# Sequence variants of a nanobody against an NifU N-terminal domain protein

The target is the bacterial NIF system FeS cluster assembly NifU N-terminal domain-containing protein, and the binder is a nanobody. Residues are numbered sequentially along each chain as shown.

Target sequence: MDSKQMDSKQIDAKQMALYDPKLMKSYREAQHRGELENATFVSDVKNPSCGDHVIFAGIVQNGVLMTLKFSGDGSMLSQAFAERLCNHVIGKSVPEIMALGEVEAKNILEIELGPTRLKTVYWVLTVLQKGISNHA

Starting nanobody sequence: QVKLQESGGGLVQPGESLTLSCAVSVRDIIIDVMGWYRQAPGKQREMVASIFRGGLADYLDSVKGRFTVSRDNTKNTVKLQMNSLKPEDTAIYYCNADHFGPTELIDYWGQGTQVTVSS

Computed backbone of the complex, before any changes:
Amino acid sequence: MDSKQMDSKQIDAKQMALYDPKLMKSYREAQHRGELENATFVSDVKNPSCGDHVIFAGIVQNGVLMTLKFSGDGSMLSQAFAERLCNHVIGKSVPEIMALGEVEAKNILEIELGPTRLKTVYWVLTVLQKGISNHA
Amino acid sequence: QVKLQESGGGLVQPGESLTLSCAVSVRDIIIDVMGWYRQAPGKQREMVASIFRGGLADYLDSVKGRFTVSRDNTKNTVKLQMNSLKPEDTAIYYCNADHFGPTELIDYWGQGTQVTVSS
């Protein structure tokens, strides 16, 4: 289970983001990790170049995201962001979620990242958005 | 088929400027992120700059204020304006383009262009 921590040391030059207390708390104390019965949508996307894998499953009711879970063999960064994203988007309308972009992804994380790591968190946001839009 | 063609590298003196350009040939594919990486001899490849489809750009700390990345979404081109060049900027610079596909992220790479800043 925890063999992936050594691989995360190969991230960009801003090593301090790897040890940020907010990131570590989101990763270790994730409340939204797991599978979801009767999901109205599932989005399952891989990033083969870094071995990242993110799955979102959620329930949309009357145009509002009611419940969201994530899973997959994602990196610590992608899992920490997925948890923070869940906290940010649950209870929001579909249009509000679909309007989120790279600036909002950066703000949800609340940590300064180098270009490589910002790309990862934005990608995770798009995995969620693709799942919601495919359900429509 | 996606193809990346880089141009604009060369040999310059410290303090001079160069503009790198990369044309990304695509058909029916959205390029979500474009950018530039570099690799100096004996060092690991590092991301220098990235620019998202919406225009948000991010930079390696050591180039902030000297380098500017831009993209043209109509032509699918990305440019890197490199000002106040230093010998430590000497490297092979690679164009990178990422497609966020429905089941996987796919990244594409150029062949690289040499930038040499004389010491």
């Amino acid at each position: 289970m925890d063999s992936k921590q050594m691989d995360s040391k190969q991230i960009d030059a801003k090593q301090m983001a790897l040890y940020d207390p907010k990131l570590m708390k989101s990763y270790r104390e994730a409340q939204h990790r797991g599978e979801l019965e009767n999901a109205t949508f599932v989005s399952d996307v891989k990033n083969p170049s870094c071995g990242d894998h993110v799955i979102f499953a959620g329930i949309v009711q009357n145009g509002v995201l009611m419940t969201l879970k994530f899973s997959g063999d994602g990196s610590m960064l992608s899992q920490a962001f997925a948890e923070r994203l869940c906290n940010h988007v649950i209870g929001k309308s579909v249009p509000e979620i679909m309007a989120l972009g790279e600036v909002e992804a950066k703000n949800i994380l609340e940590i300064e990242l180098g270009p490589t790591r910002l790309k990862t968190v934005y990608w995770v946001l798009t995995v969620l958005q693709k799942g919601i839009s495919n359900h429509a | 088929q996606v193809k990346l063609q880089e141009s604009g590298g060369g040999l310059v003196q410290p303090g001079e400027s160069l503009t790198l350009s990369c044309a990304v040939s695509v058909r029916d594919i959205i390029i979500d992120v474009m950018g530039w990486y570099r690799q100096a001899p004996g060092k690991q490849r590092e991301m220098v700059a990235s620019i998202f489809r919406g225009g948000l750009a991010d930079y390696l700390d050591s180039v902030k204020g000297r380098f500017t990345v831009s993209r043209d979404n109509t032509k699918n081109t990305v440019k890197l304006q490199m000002n106040s060049l230093k010998p430590e900027d000497t490297a092979i610079y690679y164009c990178n383009a990422d497609h966020f596909g429905p089941t996987e992220l796919i990244d594409y790479w150029g062949q690289g262009t040499q930038v040499t800043v004389s010491s």

Every structure and every binding effect described here comes from computation; none has been measured in a laboratory.

## 1. V33I/L105W

The first variant carries two mutations. Val33, in CDR1 of the nanobody, packs against Lys119 of the target. Leu105, late in CDR3, pairs through its backbone with target Lys46, while its side chain rests on target Asn47 and Trp123. Together the mutations are predicted to improve binding, and this variant becomes the parent sequence. Ile33 stays on Lys119. Trp105 keeps the earlier contacts and extends to Lys119 and Thr120, and the nanobody's Asn96 gains a hydrogen bond to Lys119. The larger aromatic surface of tryptophan probably explains the wider contact, but this pair alone cannot divide the credit.

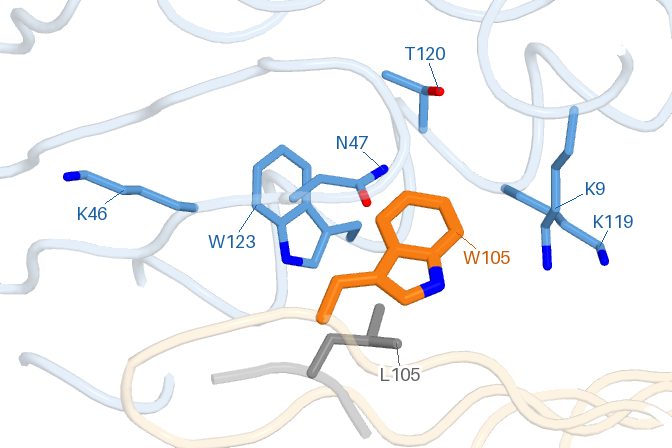
Close-up of L105W, with the old side chain in gray, the new one in orange and target residues Lys46, Asn47, Lys119, Thr120 and Trp123 among those in blue. These views use one predicted model apiece and draw its polar contacts as dashes; a bond that most other predictions lack is treated as absent in the text.

## 2. Y59W

Tyr59 lies at the end of CDR2, where it makes only slight contact with target Pro115. The mutation exchanges one large aromatic side chain for another. Predicted binding is essentially unchanged, so the parent sequence stays as it is. Trp59 touches Pro115 as lightly as tyrosine does. A side chain at the margin of the interface probably has little to gain from extra aromatic surface.

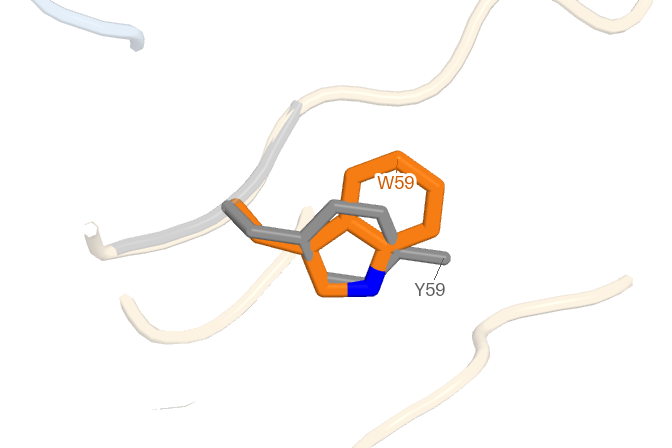
Close-up of Y59W; no target residue is close enough to be drawn.

## 3. S50I/G55H

Both mutations fall in CDR2. Ser50 sits lightly against target Pro115 and Lys119, and Gly55 just reaches target Glu102. The variant is predicted to bind about as well as the parent sequence, which is retained. Ile50 now packs on Pro115 and Lys119, and the nanobody's Met47 picks up target Thr116. His55 still makes only marginal contact with Glu102. Within the nanobody, the hydrogen bond between Asp107 and Ser50's neighbor, Ser49, disappears. The added nonpolar contact brings no predicted benefit, and the contacts do not show why.

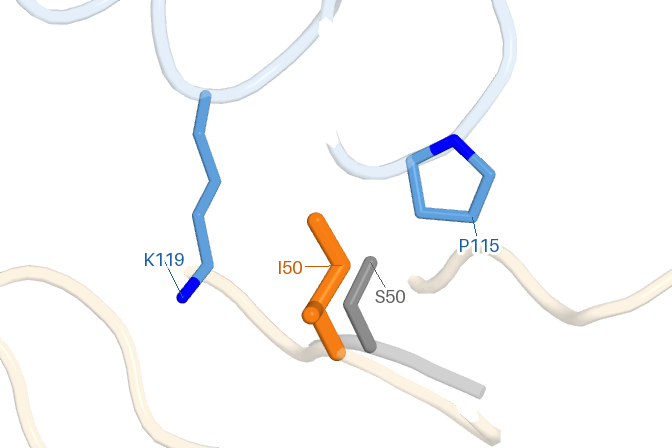
Close-up of S50I, with target residues Pro115 and Lys119.

## 4. I33V

This mutation returns position 33 in CDR1 to valine while Trp105 remains in place. Ile33 packs on target Lys119. Predicted binding hardly moves, and the parent sequence keeps isoleucine. Val33 still covers Lys119, although the nanobody's Phe100 no longer packs on target Thr126. The two side chains are both nonpolar and differ little in size, which probably makes them interchangeable here. By inference, most of the predicted gain in the first variant belongs to L105W.

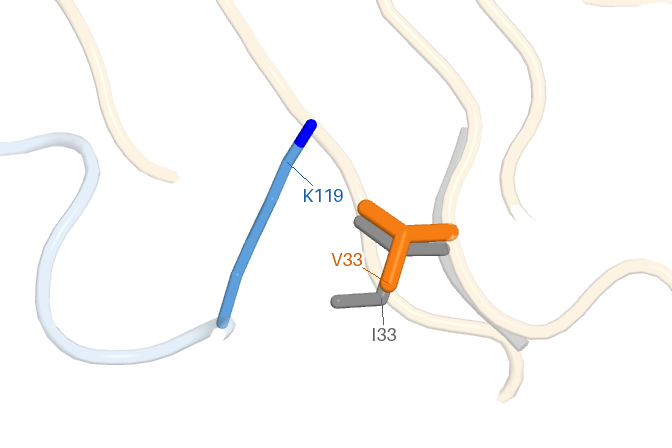
Close-up of I33V, with target residue Lys119.

## 5. G101I

Gly101 is in the middle of CDR3, with only light contact to target Val45 and Lys130. The mutation puts a bulky, branched side chain where there was none. It is predicted to impair binding severely, and the parent sequence stands. Ile101 touches the same two residues just as lightly. Elsewhere, the nanobody's Ile33 gains packing on target Tyr122, and Leu56 gains a backbone hydrogen bond to Glu102. The listed contacts therefore do not explain the loss; one possibility is that the loop has no room for the added bulk.

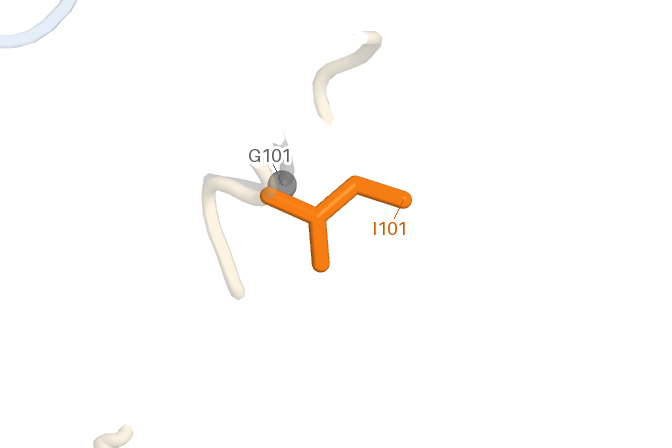
Close-up of G101I; no target residue is close enough to be drawn.

## 6. G54H/W105Y

Gly54, in CDR2, gives a backbone hydrogen bond to target Glu102. Trp105, in CDR3, pairs through its backbone with target Lys46 and packs on Asn47, Lys119, Thr120 and Trp123. With both positions changed, predicted binding is weaker, and the parent sequence is kept. His54 loses the hydrogen bond and only grazes Glu102. Tyr105 retains the backbone pairing, Asn47 and Trp123, but gives up Lys119 and Thr120. Tyrosine's smaller ring system may account for that narrower contact, though the two mutations' effects cannot be separated.

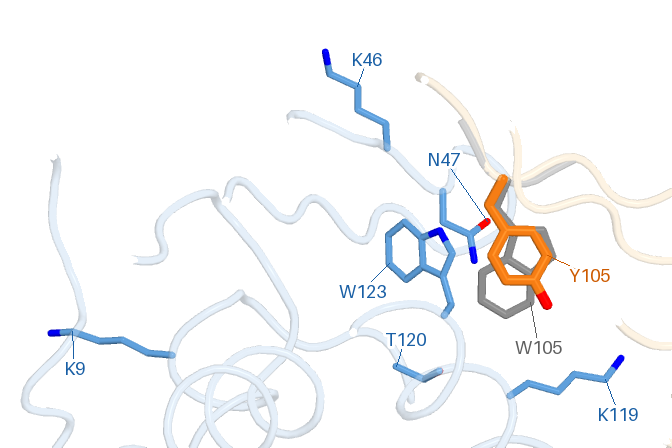
Close-up of W105Y, with target residues including Lys46, Asn47, Lys119, Thr120 and Trp123.

## 7. F52V

Phe52, in CDR2, lays its ring against target Glu102, Leu118 and Tyr122. The mutation keeps the position nonpolar but removes the aromatic ring. Predicted binding is far weaker, so phenylalanine remains in the parent sequence. The modelled nanobody also settles differently on the target, with Val52 packing on Gly114 and Pro115 instead. Valine is probably too small to replace the contacts of the ring, but the altered pose prevents a contact-by-contact comparison.

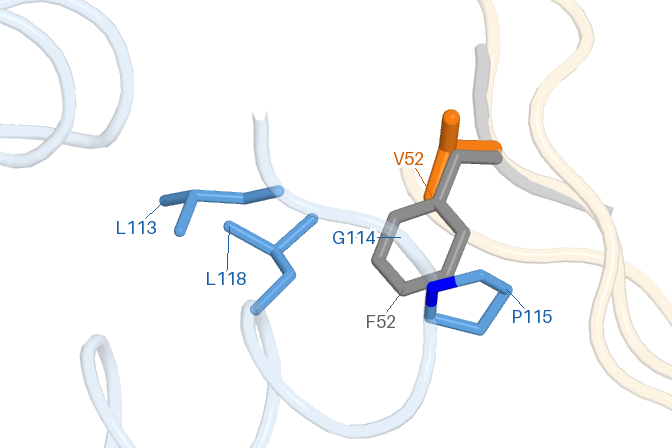
Close-up of F52V, with the old binder laid onto the new pose and target residues Leu113, Gly114, Pro115 and Leu118.

## 8. D58M

Asp58 is a CDR2 residue that packs on target Pro115. Methionine replaces its negative charge with a longer, nonpolar side chain. The mutation is predicted to improve binding, and the parent sequence now carries Ile33, Met58 and Trp105. Met58 packs on Pro115, Leu118 and Lys119, and the nanobody's Leu56 gains a backbone hydrogen bond to Glu102. Two hydrogen bonds go: Asn96 to target Lys119, and Asp107 to Ser49 inside the nanobody. A nonpolar side chain probably suits Pro115 and Leu118 better than a charged one.

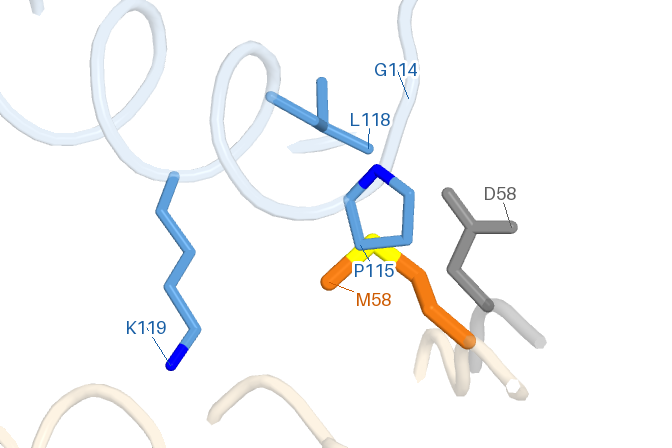
Close-up of D58M, with target residues Gly114, Pro115, Leu118 and Lys119.

## 9. D98E

Asp98, near the start of CDR3, forms a salt bridge with target Lys119. Glutamate has the same charge on a side chain one carbon longer. The mutation is predicted to impair binding, and the parent sequence retains aspartate. Glu98 keeps the salt bridge and even adds packing on Lys119, while the nanobody's Ser50 gains a hydrogen bond to the same lysine. Since the charge is unchanged, the extra length is the likelier source of the loss, but the contacts do not show how.

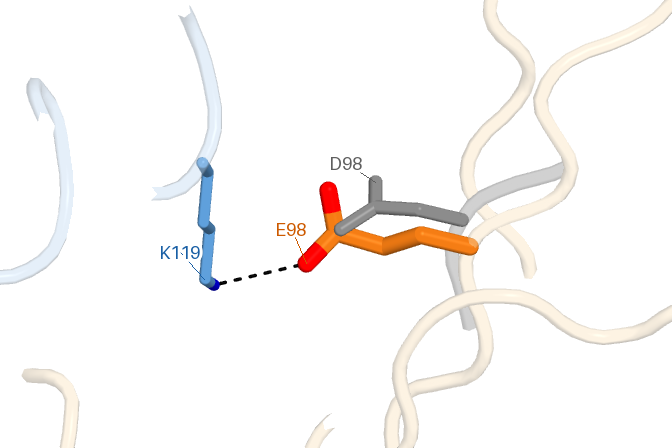
Close-up of D98E, with target residue Lys119.

## 10. F52T/F100Y

This variant alters two aromatic positions. Phe52, in CDR2, packs on target Glu102, Leu118, Lys119 and Tyr122. Phe100, in CDR3, packs on Tyr122, Trp123 and Thr126 and makes a backbone hydrogen bond to Lys130. Predicted binding is about equal to that of the parent sequence, which is not replaced. The model, however, places the nanobody differently: Thr52 now meets target Gln129, and Tyr100 packs on Gly63, Val94 and Pro95. Because the surroundings of both residues change, the result does not show that either mutation is tolerated in the original pose.

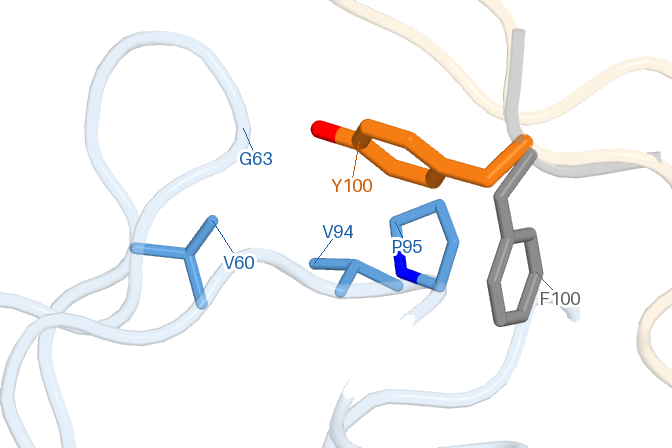
Close-up of F100Y, with the old binder laid onto the new pose and target residues Val60, Gly63, Val94 and Pro95.

## 11. G101P

The mutation places proline at Gly101, the CDR3 position lightly touching target Val45 and Lys130. Binding is predicted to be much weaker, and glycine stays in the parent sequence. Pro101 has no lasting contact with the target, while the nanobody's Ile33 gains packing on Tyr122. The slight contacts lost seem too small to explain so large an effect. Proline's rigid ring probably restricts a loop that glycine leaves flexible.

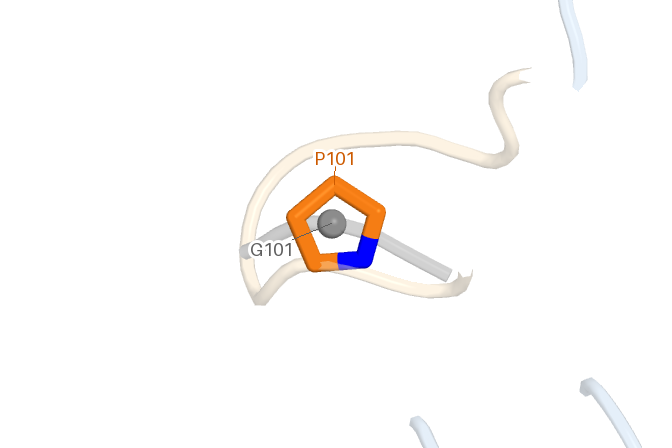
Close-up of G101P; no target residue is close enough to be drawn.

## 12. G101N

Here the same CDR3 glycine, still only brushing target Val45 and Lys130, becomes asparagine, which is polar and smaller than isoleucine. Predicted binding is again far weaker, and the parent sequence is unchanged. Asn101 makes the same faint contacts as glycine, so they offer no explanation. As a polar side chain fares no better than a nonpolar one, the likelier problem is having a side chain here at all.

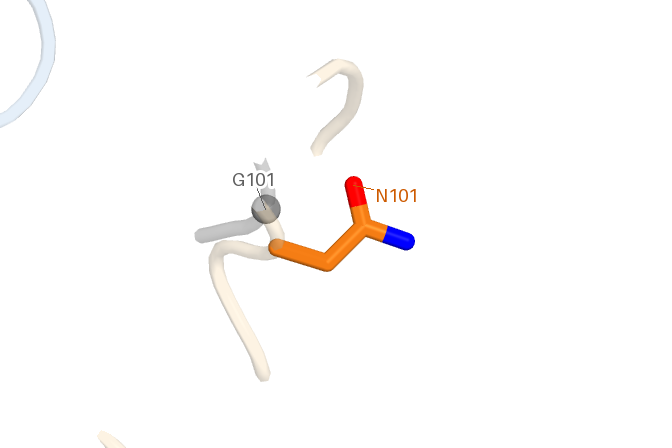
Close-up of G101N; no target residue is close enough to be drawn.

## 13. I33L/W105L

Ile33, in CDR1, packs on target Lys119. Trp105, in CDR3, pairs with Lys46 through its backbone and covers Asn47, Lys119, Thr120 and Trp123. Changing both to leucine is predicted to impair binding badly, and the parent sequence is kept. Leu33 remains on Lys119. Leu105 retains everything except Thr120. The nanobody's Tyr37 loses its hydrogen bond to Lys119, while Asp107 gains a salt bridge to it. Loss of tryptophan's broad aromatic surface may contribute, but the variant does not isolate either mutation.

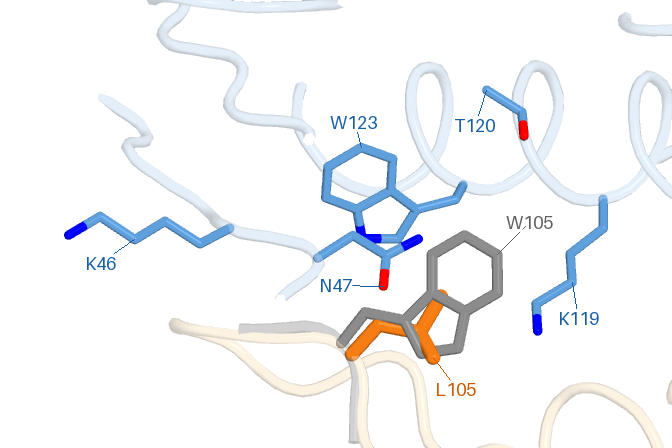
Close-up of W105L, with target residues Lys46, Asn47, Lys119, Thr120 and Trp123.

## 14. T103N

Thr103, in CDR3, is joined to target Lys46 by a hydrogen bond between the two backbones. The mutation replaces its side chain with a more polar amide. Predicted binding is weaker, and threonine stays in the parent sequence. Asn103 preserves the backbone pairing, and the nanobody's Met58 gains packing on target Gly114. The contacts therefore leave the loss unexplained; the more polar side chain may simply suit this position less well.

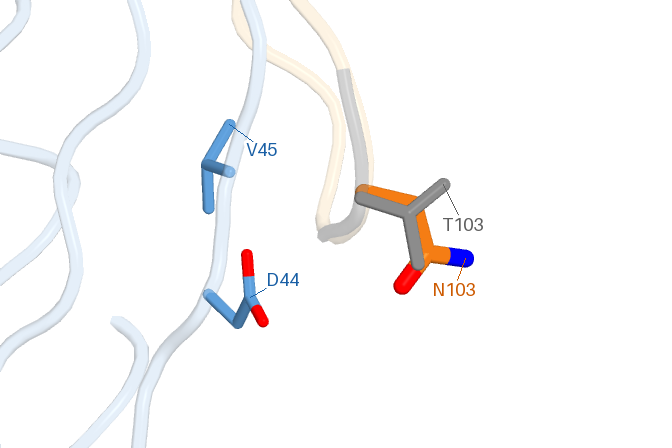
Close-up of T103N, with target residues Asp44 and Val45.

## 15. L56A/G101A

Leu56, in CDR2, packs on target Glu102 and gives it a backbone hydrogen bond. Gly101, in CDR3, has its usual faint contact with Val45 and Lys130. The double variant is predicted to bind less strongly than the parent sequence, which stands. Ala56 still packs on Glu102, but the backbone hydrogen bonds to that residue from positions 54, 55 and 56 all vanish. Ala101 touches only Val45. The lost hydrogen bonds plausibly contribute, although the share of each mutation is unknown.

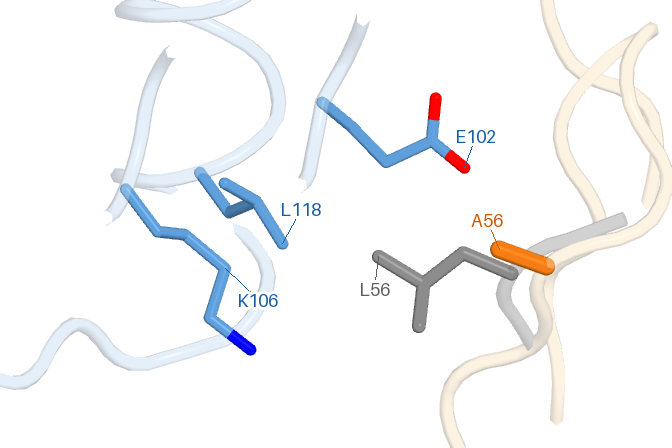
Close-up of L56A, with target residues Glu102, Lys106 and Leu118.

## 16. F100T/W105S

Both mutations replace large aromatic residues of CDR3 with small polar ones. Phe100 packs on target Tyr122, Trp123 and Thr126, with a backbone hydrogen bond to Lys130; Trp105 pairs with Lys46 and covers Asn47, Lys119, Thr120 and Trp123. Predicted binding drops sharply, and the parent sequence is retained. Thr100 keeps the backbone bond, packs on Lys130 and hydrogen-bonds to Thr126. Ser105 keeps Lys46 and Asn47 and hydrogen-bonds to Trp123. Ile33 of the nanobody gains Tyr122. These polar contacts probably do not repay the lost aromatic surface, whichever position matters more.

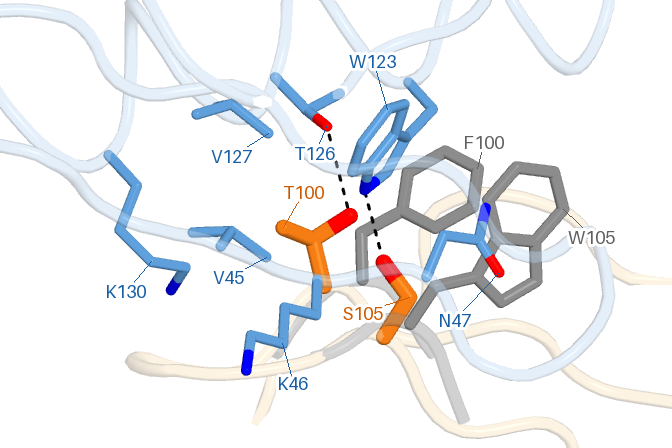
Close-up of F100T and W105S, with target residues including Lys46, Asn47, Trp123, Thr126 and Lys130.

## 17. G55N

Gly55, in CDR2, offers a backbone hydrogen bond to target Glu102. Asparagine adds a polar side chain at this point. The mutation is predicted to impair binding, leaving the parent sequence with glycine. Asn55 merely grazes Glu102, and the neighboring backbone hydrogen bond from the nanobody's Leu56 is lost as well. The added side chain probably hinders the close backbone approach that glycine allows.

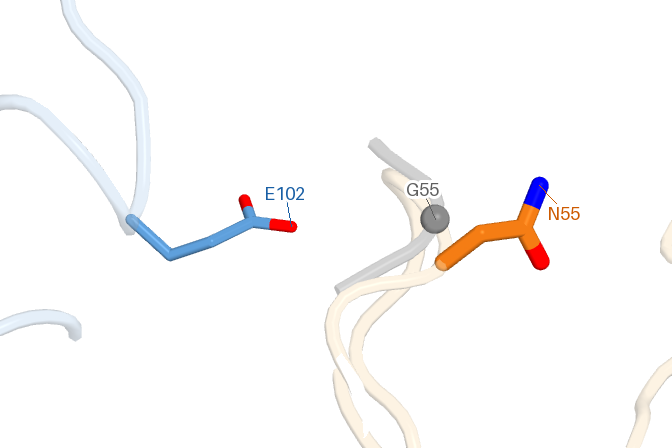
Close-up of G55N, with target residue Glu102.

## 18. T103V

Thr103 again pairs through its backbone with target Lys46. Valine has nearly the same size and shape as threonine but lacks the hydroxyl group. Predicted binding is practically the same, and the parent sequence is not replaced. Val103 preserves the backbone pairing. The hydroxyl therefore seems dispensable, which fits a position that contributes mainly through its backbone.

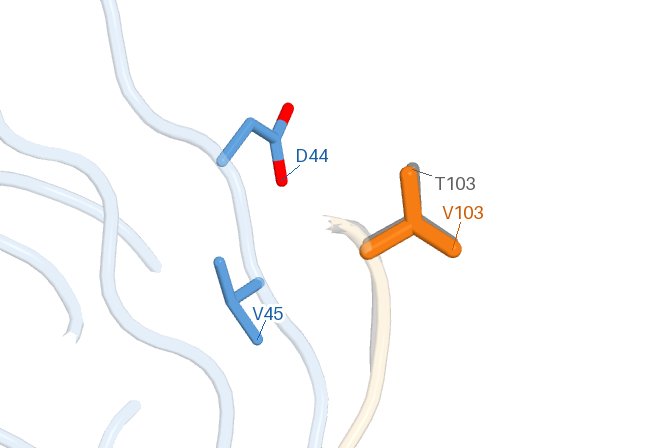
Close-up of T103V, with target residues Asp44 and Val45.

## The best sequence

The best design is the variant reached with D58M. It differs from the starting nanobody by V33I, D58M and L105W, and its predicted binding is far stronger than that of the start.

Final nanobody sequence: QVKLQESGGGLVQPGESLTLSCAVSVRDIIIDIMGWYRQAPGKQREMVASIFRGGLAMYLDSVKGRFTVSRDNTKNTVKLQMNSLKPEDTAIYYCNADHFGPTEWIDYWGQGTQVTVSS

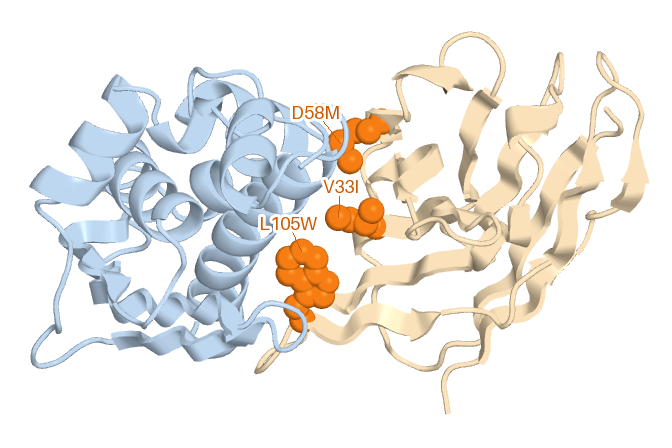
The whole final complex, with the target in pale blue, the binder in pale orange and the side chains that differ from the start as orange spheres.

## What this target wants from a binder

The predictions favor broad, nonpolar side chains over the target's Pro115, Leu118, Tyr122 and Trp123. At nanobody position 105, tryptophan is the best residue tried; tyrosine, leucine and serine appear only in weaker variants, each alongside another mutation. Phenylalanine is favored at position 52, where valine alone is costly. It also looks suitable at position 100, though no variant tests that position alone. Methionine is preferred to aspartate at position 58, beside Pro115 and Leu118.

Target Lys119 calls for a negative charge of the right length: aspartate at position 98 is predicted to serve better than glutamate. Position 33 accepts valine or isoleucine about equally.

Target Glu102 is met largely by the nanobody's backbone at positions 54 to 56. The predictions favor glycine at 55 over asparagine, although histidine is tolerated there alongside S50I in an earlier parent sequence. Glycine at 54 and leucine at 56 are also reasonable to keep, but their replacements are tested only in pairs. At position 103, which pairs with target Lys46, threonine and valine are equivalent and asparagine is worse.

The clearest thing to avoid is a side chain at position 101. Isoleucine, proline and asparagine each bring a large predicted loss, and alanine appears only in a weaker double variant. Contact counts alone would miss this, since glycine there hardly touches the target.